# Side-chain swaps in a nanobody against a BrnT family toxin

The target is a BrnT family toxin from Pseudomonadota.

Target sequence: MLIDFDPAKDRVNQAKHGISLAAAESFEWDCAVIDPDTRFEYAEERFQGLGLIGNRVHMVVFTVRGDSIRIISLRKANKREEKRYADQT

Starting nanobody, numbered sequentially along the chain: QVQLQESGGGLVQPGGSLRLSCAASGFTVSTSTMSWVRQAPGEGREWVSFIFGRHGSTYYADSVKGRFTIARDNVKNTLYLLMDSLKSDDTAVYYCAKLKFGLSRDASAYWGQGTQVTVSS

Computed backbone of the complex, before any changes:
């Protein structure tokens, strides 16, 4: 399995953003802009990715686990992030 | 078609070094999200390292951090894994993988045939 997530985090993500974490299976990783997430000191390394799901830029936060990529949160990108994605792609 | 061919494995003593190569065709390595994966006998596959997209942010499993280095060579269209300070726990078949999108499970990545690394005294 390449993508997984915690069901509890999925419920939070749906409540906050209206999107299931399962949607990350359609995230276009090759064209994504991916950087370490340094906003906080996390117990494990996290990454931020800006990339397409369908025709819309999304922001995914994830970690790498032994046999998977664990999705932490997923939402549509805001205007600033859309510009950053466009400028860097 | 996407093709991946690993090489550079072998028998090495603890503390030794190896460089694994993954020759690729059908896509551009230097702009692709790629990974090294290993599988010890009787175990599941474990992500060892990633290099993400065009910008090349990297990830390393805790068990290899500080000892292994992932790199891409645009001229040779080749992915490398430089392995230093090898331990017996690093013994495994090492696979090169290219992430594919829009699919889950096995269709989410292309895999090579693997190269054996054996760390033994």
């Amino acid at each position: 399995m390449l993508i997984d997530f915690d069901p509890a985090k999925d419920r939070v993500n749906q409540a906050k953003h209206g999107i299931s974490l399962a949607a990350a299976e359609s995230f276009e990783w090759d064209c994504a802009v991916i950087d370490p997430d340094t906003r906080f000191e996390y117990a494990e390394e996290r990454f931020q990715g800006l990339g397409l799901i369908g025709n819309r830029v999304h922001m995914v936060v994830f970690t790498v686990r032994g046999d998977s990529i664990r999705i932490i949160s997923l939402r549509k990108a805001n205007k600033r992030e859309e510009k950053r994605y466009a400028d860097q792609t | 078609q996407v093709q991946l061919q690993e090489s550079g494995g072998g028998l090495v003593q603890p503390g030794g070094s190896l460089r694994l190569s993954c020759a690729a065709s059908g896509f551009t390595v230097s702009t692709s999200t790629m990974s090294w994966v290993r599988q010890a006998p009787g175990e599941g596959r474990e992500w060892v390292s990633f290099i993400f997209g065009r910008h090349g942010s990297t990830y390393y499993a805790d068990s290899v951090k500080g000892r292994f280095t992932i790199a891409r060579d645009n001229v040779k269209n080749t992915l490398y894994l430089l392995m230093d300070s090898l331990k017996s726990d690093d013994t495994a078949v090492y696979y090169c993988a290219k992430l594919k999108f829009g699919l889950s499970r096995d269709a989410s990545a292309y895999w090579g045939q693997g190269t054996q690394v054996t760390v033994s005294s």

All structures and effects on binding described here are computed predictions, plausible but never measured.

## Trial 1: H55->Y and F101->M

In the binder, H55 of CDR2 rests against target V33 and Q88, and F101 of CDR3 against target E28 and W29. Predicted binding after both swaps is essentially unchanged, so the starting design remains the running best. Y55 keeps its neighbours and adds a hydrogen bond to the target Q88 backbone, while M101 keeps only E28. The effects may cancel, or both may be small.

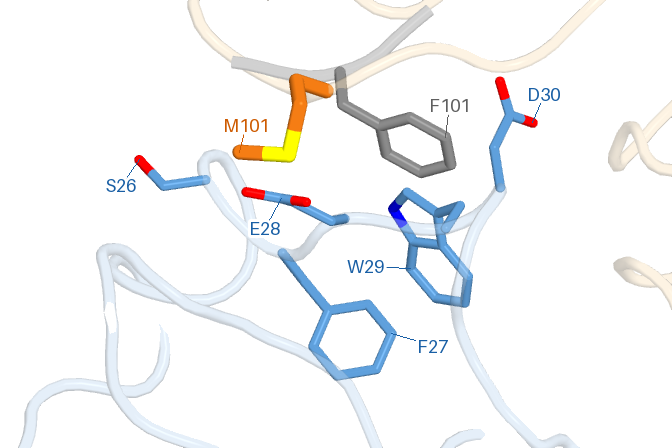
F101->M, with the old side chain in gray, the new one in orange and target residues, including E28 and W29, in blue. The close-ups each come from a single predicted structure, whose polar contacts are dashed; a bond that most other predictions lack is treated as absent in the text.

## Trial 2: R54->T

Binder R54, in CDR2, only grazes target D30 and Q88. If it becomes threonine, the binder is predicted to bind about equally well. T54 still brushes D30, which suggests the arginine's length and charge add little.

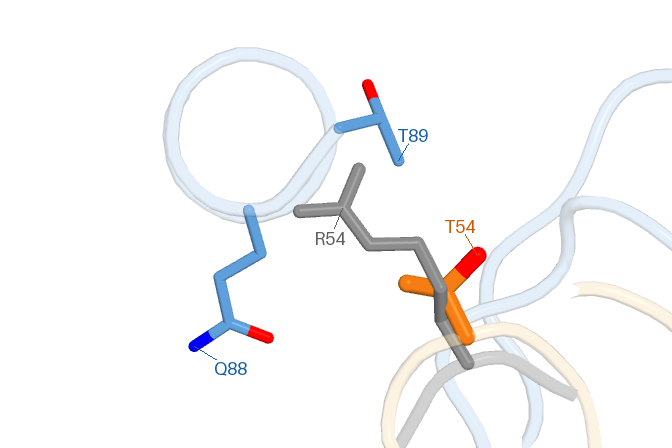
R54->T with target Q88 and T89.

## Trial 3: F101->Y

This swap adds a hydroxyl to the binder ring lying on target E28 and W29. The variant is expected to keep the affinity of the running best. Y101 meets target S26 and E28, apparently an even trade.

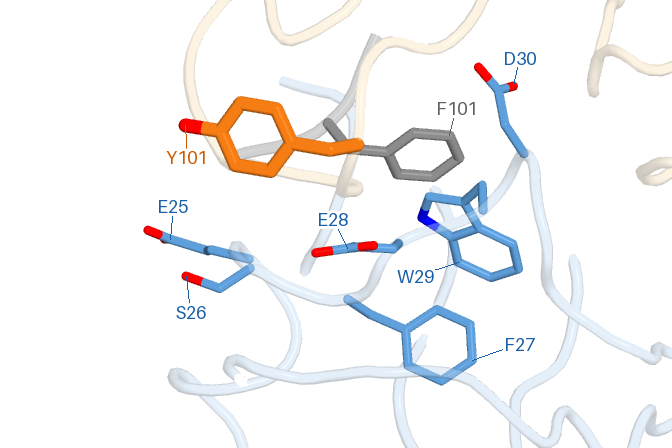
F101->Y with target residues E25 through D30.

## Trial 4: F101->W

The same binder position, beside target E28 and W29, now takes a larger ring. Following F101->W, the target is predicted to be bound about as well as by the running best. W101 retains only E28, while binder G102 gains a backbone hydrogen bond with target E25. In this pose, position 101 seems tolerant of different large side chains.

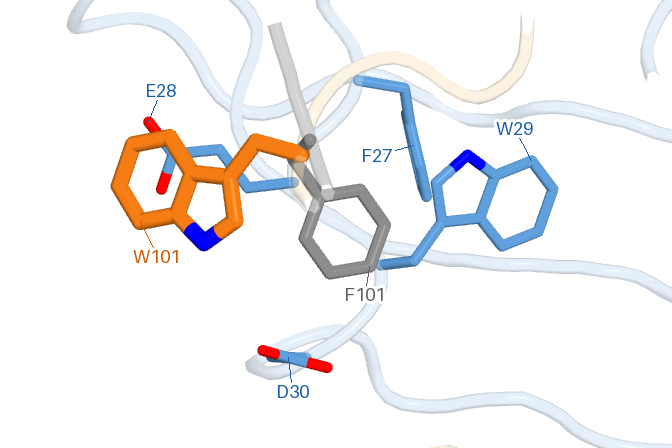
F101->W with target F27, E28, W29 and D30.

## Trial 5: S57->T

Binder S57, in CDR2, hydrogen-bonds to the backbone of target I34. Should threonine replace it, the target is expected to be held more tightly, and this variant becomes the running best. T57 keeps the bond and also nestles against target I34, D35, P36 and F47, while binder H55 gains a hydrogen bond to target Q88. The extra methyl group probably supplies nonpolar contact that serine cannot.

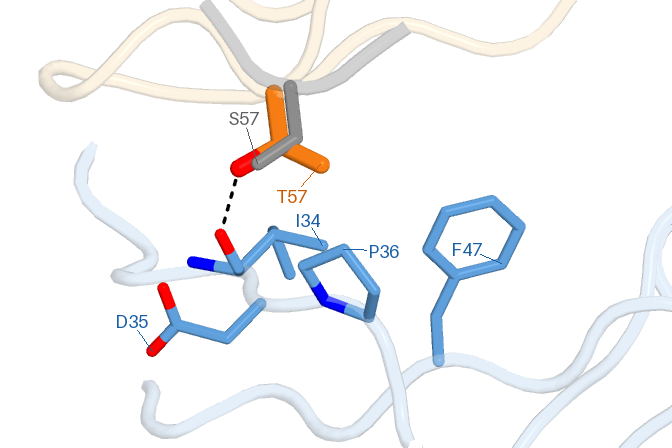
S57->T with target I34, D35, P36 and F47.

## Trial 6: T57->F

Phenylalanine replaces binder T57, which touches that patch and bonds to the target I34 backbone. Modelled binding after the swap is about the same, so T57 stays. F57 covers the same residues without the hydrogen bond. Binder H55 loses its bond to target Q88, but binder T33 and R54 gain bonds to target D30. Those gains, or the ring's broader surface, may compensate.

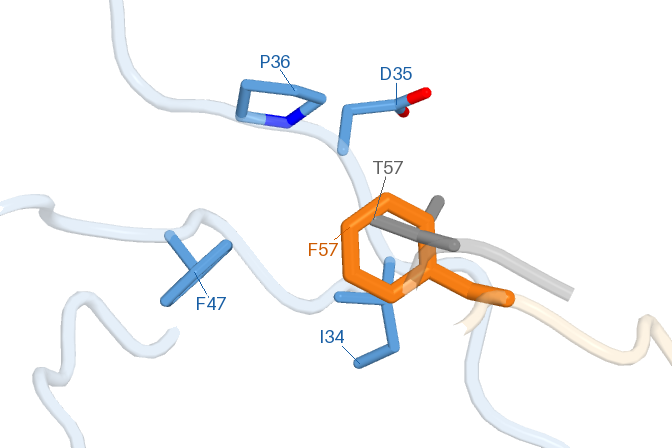
T57->F with target I34, D35, P36 and F47.

## Trial 7: G102->N

Binder G102, in CDR3, skims target E25 and S26. If it becomes asparagine, the binder is predicted to bind about equally well. N102 leans on S26, and binder L103 picks up target L2, I3 and W29. These added contacts bring no evident benefit, and glycine stays.

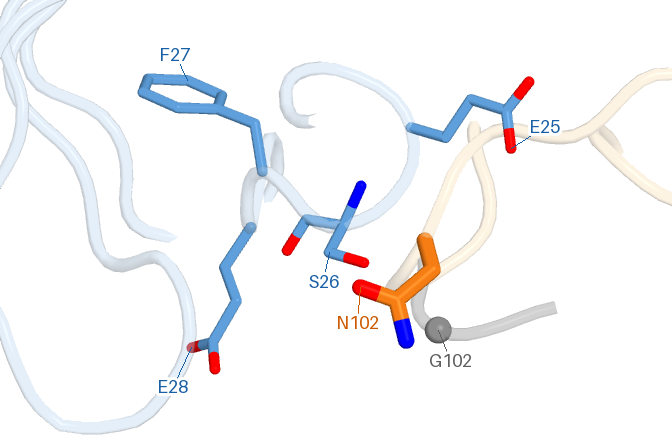
G102->N with target E25, S26, F27 and E28.

## Trial 8: S32->F and G53->E

Binder S32 in CDR1 lightly touches target D30, and binder G53 in CDR2 grazes target W29, D30 and A32. With both swaps, predicted binding worsens, and the pair is dropped. No reliable pose emerges, so there are no new contacts to read. Glutamate might crowd the site or repel D30, but neither swap can be blamed alone.

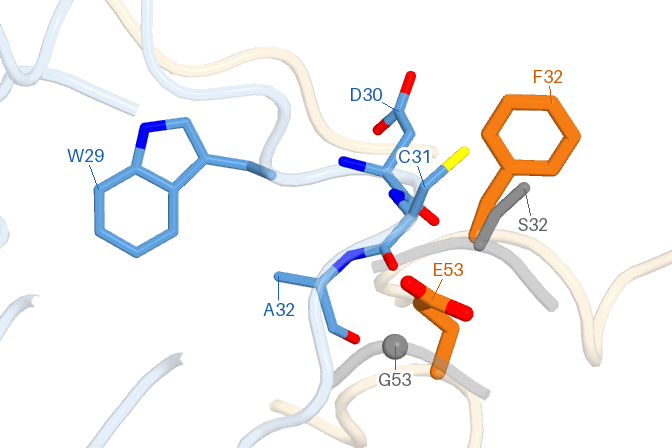
S32->F and G53->E with target W29, D30, C31 and A32.

## Trial 9: H55->R and T57->G

Binder H55 contacts target V33 and Q88, while binder T57 holds the patch around target I34. The double variant is expected to lose affinity and is set aside. R55 keeps V33 and the Q88 hydrogen bond and adds a salt bridge to target D35, but G57 scarcely reaches I34, and the binder shifts. Losing threonine's contacts plausibly outweighs the new charge pair, though the swaps are not tested separately.

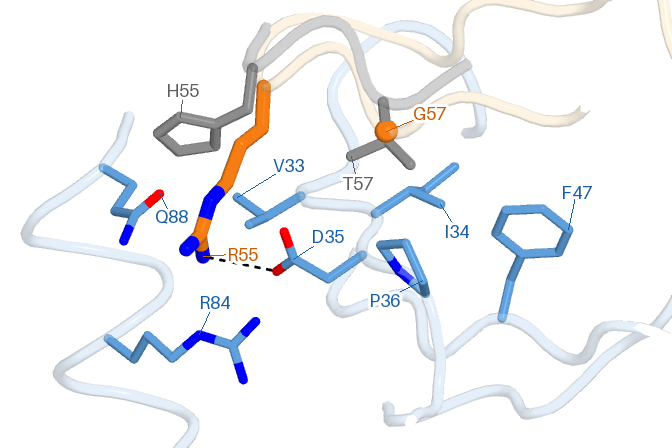
H55->R and T57->G with target residues including V33, I34, D35 and Q88.

## Trial 10: L99->I

Binder L99, in CDR3, sits against target W29. Following its swap to isoleucine, the target is predicted to be bound better, giving a new running best.

I99 itself only brushes target M1, but the binder settles differently. Its T33 and R54 gain hydrogen bonds with target D30, and its F50 trades target I69 for M1, while framework W47 leaves target L2 and V64. Isoleucine branches closer to the backbone than leucine and may favor this arrangement, so the benefit looks indirect.

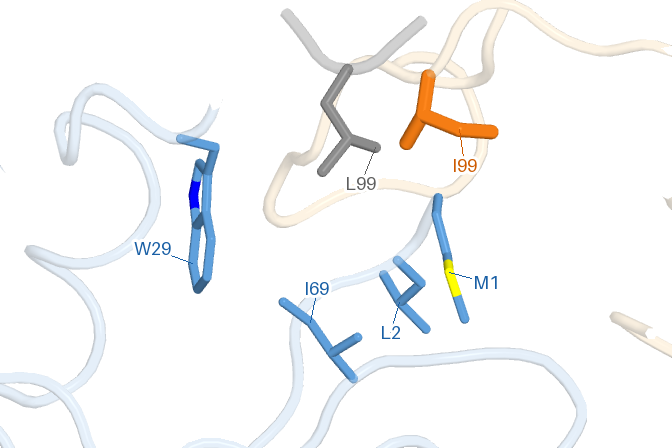
L99->I with target M1, L2, W29 and I69.

## Trial 11: T57->I

Binder T57 now touches target I34 and F47, still bonding to the I34 backbone. Should isoleucine be adopted, the target is expected to be held more weakly, so T57 stays. I57 meets target I34 and P36 but loses both the bond and F47. Phenylalanine, tolerated in the earlier pose, kept F47, so losing both may be what matters.

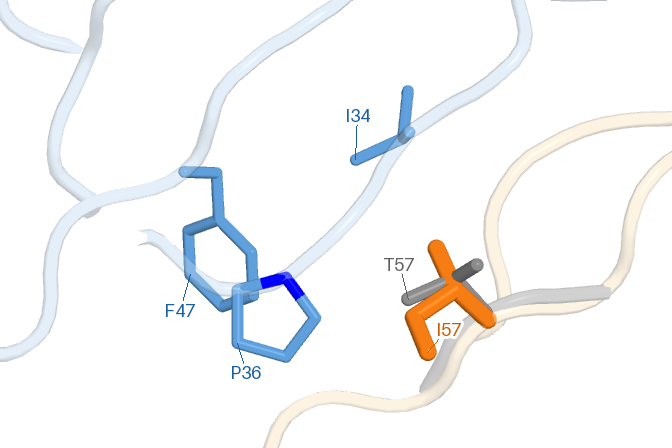
T57->I with target I34, P36 and F47.

## Trial 12: L103->D

Binder L103, in CDR3, lies against target I3, A22 and E25, and its backbone hydrogen-bonds to E25. Predicted binding after the swap to aspartate is sharply reduced. D103 hardly reaches E25, the pose changes, and binder F50, K100 and F101 all lose target M1. A negative charge probably fits poorly on a nonpolar patch beside a glutamate.

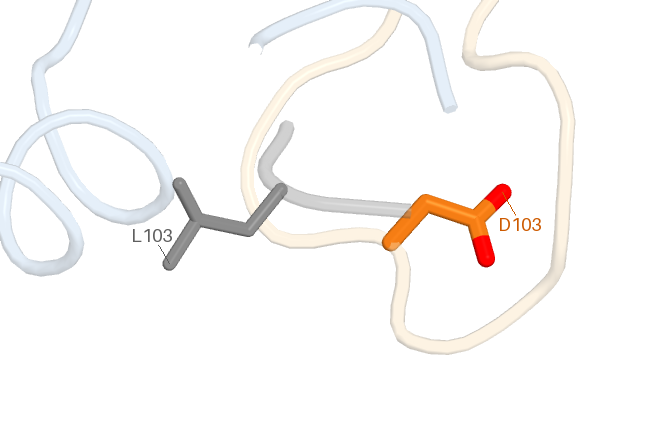
L103->D, with the old binder overlaid on the new pose and no target residue near enough to draw.

## Trial 13: H55->V

Binder H55 rests on target V33. If it becomes valine, the binder is predicted to bind far worse. V55 still touches V33, so the contacts do not explain this large loss. Histidine stays.

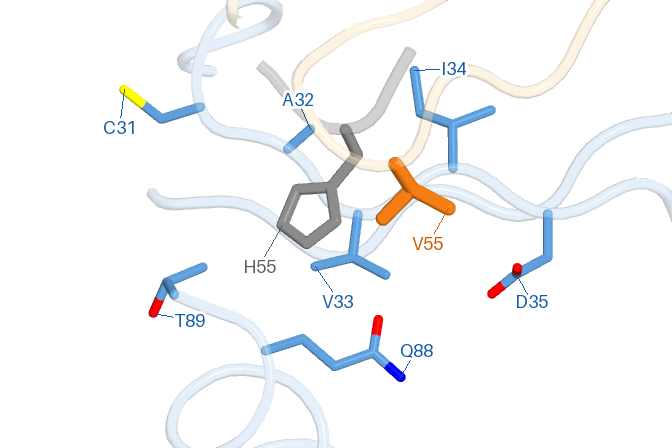
H55->V with target residues including V33, D35 and Q88.

## Trial 14: L103->F

An aromatic ring replaces binder L103 against target I3, A22 and E25. The computed consequence is that binding worsens. F103 keeps those neighbours and adds target D4 and F5, but its backbone bond to E25 is gone. The bulkier ring may displace the loop enough to cost more than it gains.

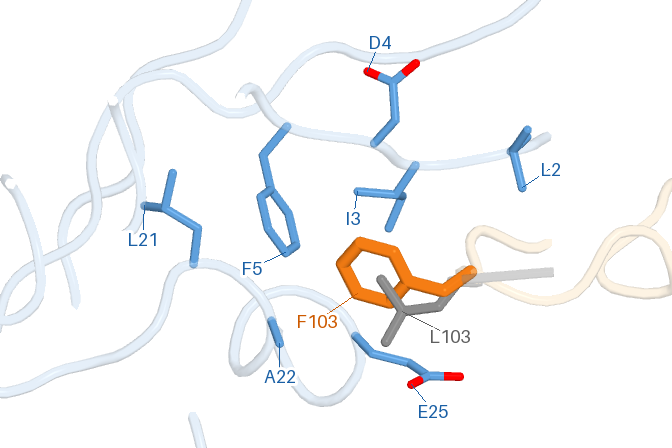
L103->F with target residues including I3, F5, A22 and E25.

## Trial 15: R105->G

Binder R105, in CDR3, forms a salt bridge with target D67. The glycine variant is expected to lose affinity. G105 only grazes target M1, and the binder moves: its W47 returns to target L2 and V64, while its F50, K100 and F101 release M1. The bridge is gone too, but the cause may be glycine's flexibility unsettling CDR3.

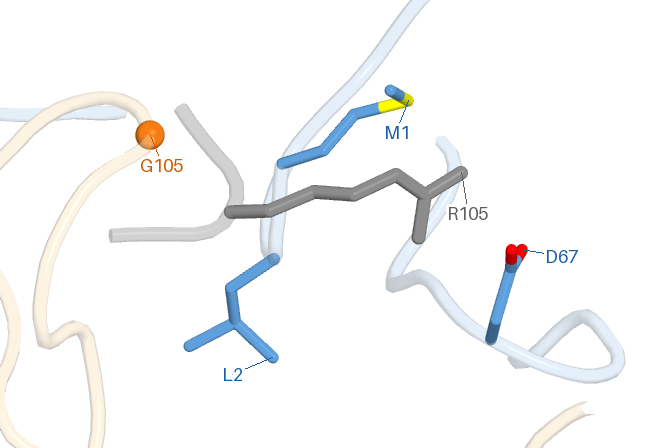
R105->G with target M1, L2 and D67.

## Trial 16: R105->I

The same binder arginine, paired with target D67, now becomes isoleucine. Following this swap, the target is predicted to be bound about as well as by the running best, which keeps R105. I105 makes no salt bridge and merely brushes target L2. The bridge therefore seems dispensable, and a side chain that restrains the loop may be enough.

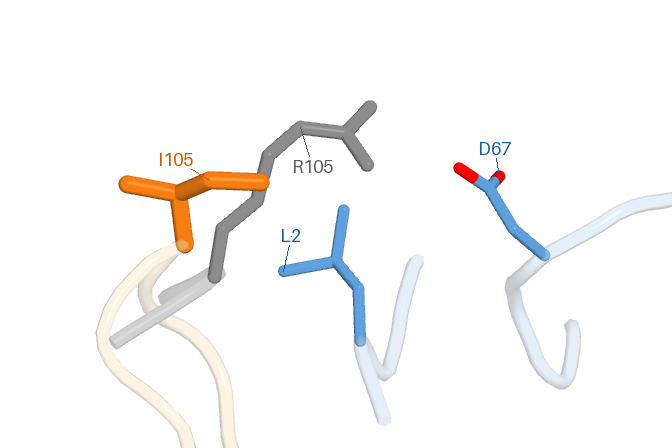
R105->I with target L2 and D67.

## Trial 17: F101->H and S104->A

Binder F101 now sits among target M1, I3, W29 and I69, while binder S104 skims target L2. Should both swaps be adopted, the target is expected to be held more weakly, so neither is kept. H101 touches only target E28, A104 has no lasting contact, and the pose shifts. Polar histidine probably suits the hydrophobic cluster less well, although the alanine may contribute.

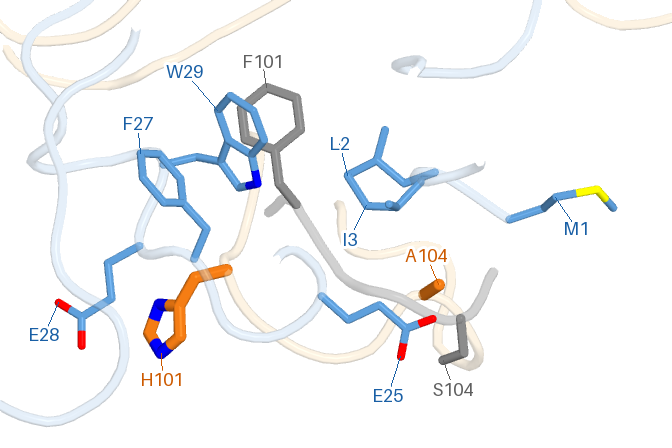
F101->H and S104->A, with the old binder overlaid on the new pose, near target residues including M1, I3, E28 and W29.

## Trial 18: Y59->P and L103->M

Binder Y59, in CDR2, covers target F47 and V64, and binder L103 meets target I3, A22 and E25. With these swaps, predicted binding worsens greatly. P59 keeps only F47, while M103 trades A22 for target F5 and loses the backbone bond to E25. Binder D62 also comes near the like-charged target E45. Proline may distort the backbone, but the loss cannot be assigned to one swap.

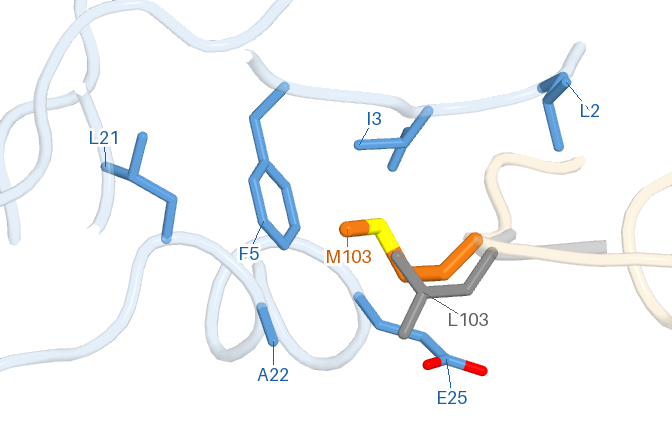
L103->M with target residues including I3, F5, A22 and E25.

## Trial 19: S32->Y and A109->D

Binder S32 grazes target D30, and binder A109, in CDR3, has no stable target contact. The double variant is predicted to gain affinity and becomes the running best. Y32 lies against D30 and D109 hydrogen-bonds to the target M1 backbone, while binder W47 loses target G66. Both swaps plausibly reinforce sites the binder already holds, though their separate contributions are unknown.

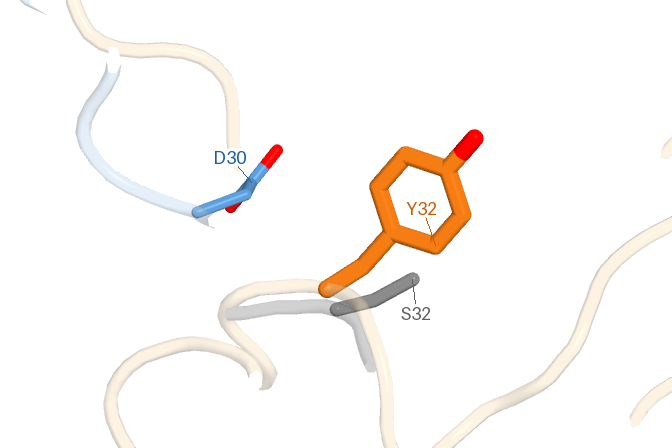
S32->Y with target D30.

## The resulting design

The overall best carries S32->Y, S57->T, L99->I and A109->D, and is predicted to bind far better than the start, with a confidently modelled interface.

Final sequence: QVQLQESGGGLVQPGGSLRLSCAASGFTVSTYTMSWVRQAPGEGREWVSFIFGRHGTTYYADSVKGRFTIARDNVKNTLYLLMDSLKSDDTAVYYCAKIKFGLSRDASDYWGQGTQVTVSS

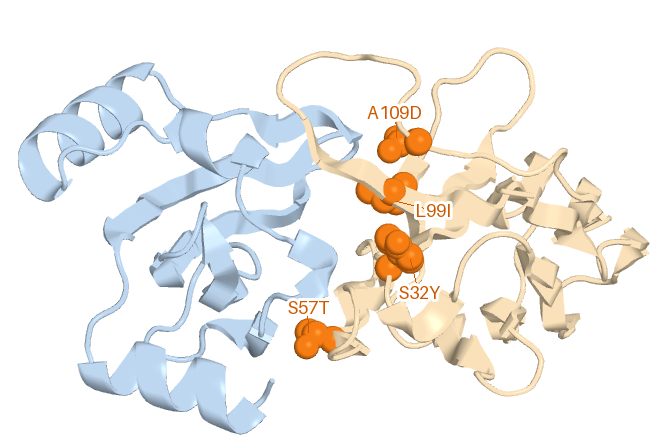
The whole final complex, with the target in pale blue, the binder in pale orange and side chains that differ from the start as orange spheres.

## What this target wants from a binder

The predictions favor a CDR3 that follows the target's N-terminus. Binder K100 and G102 pair with the target backbone there, and binder F101 fills the hydrophobic cluster of target M1, I3, W29 and I69. Isoleucine at binder position 99 appears to support this pose. Position 103 does best with leucine, which covers target I3 and A22 while preserving the backbone bond to E25.

In CDR2, they favor threonine at 57, which combines a hydrogen bond to target I34 with nonpolar contact, and histidine at 55. The binder's aromatic F50, F52 and Y59 cover a surface that includes target I34, F47, F62 and V64. Binder T33 and the R54 backbone hydrogen-bond to target D30, and binder Y32 and D109 are favored as a pair.

The predictions most clearly disfavor aspartate at binder position 103 and valine at 55, followed by phenylalanine at 103, isoleucine at 57 and glycine at 105. Proline at 59, glycine at 57, glutamate at 53 and histidine at 101 are suspect, though each appears only alongside another swap. Extra contacts alone do not reliably improve predicted binding, especially when they cost a backbone hydrogen bond.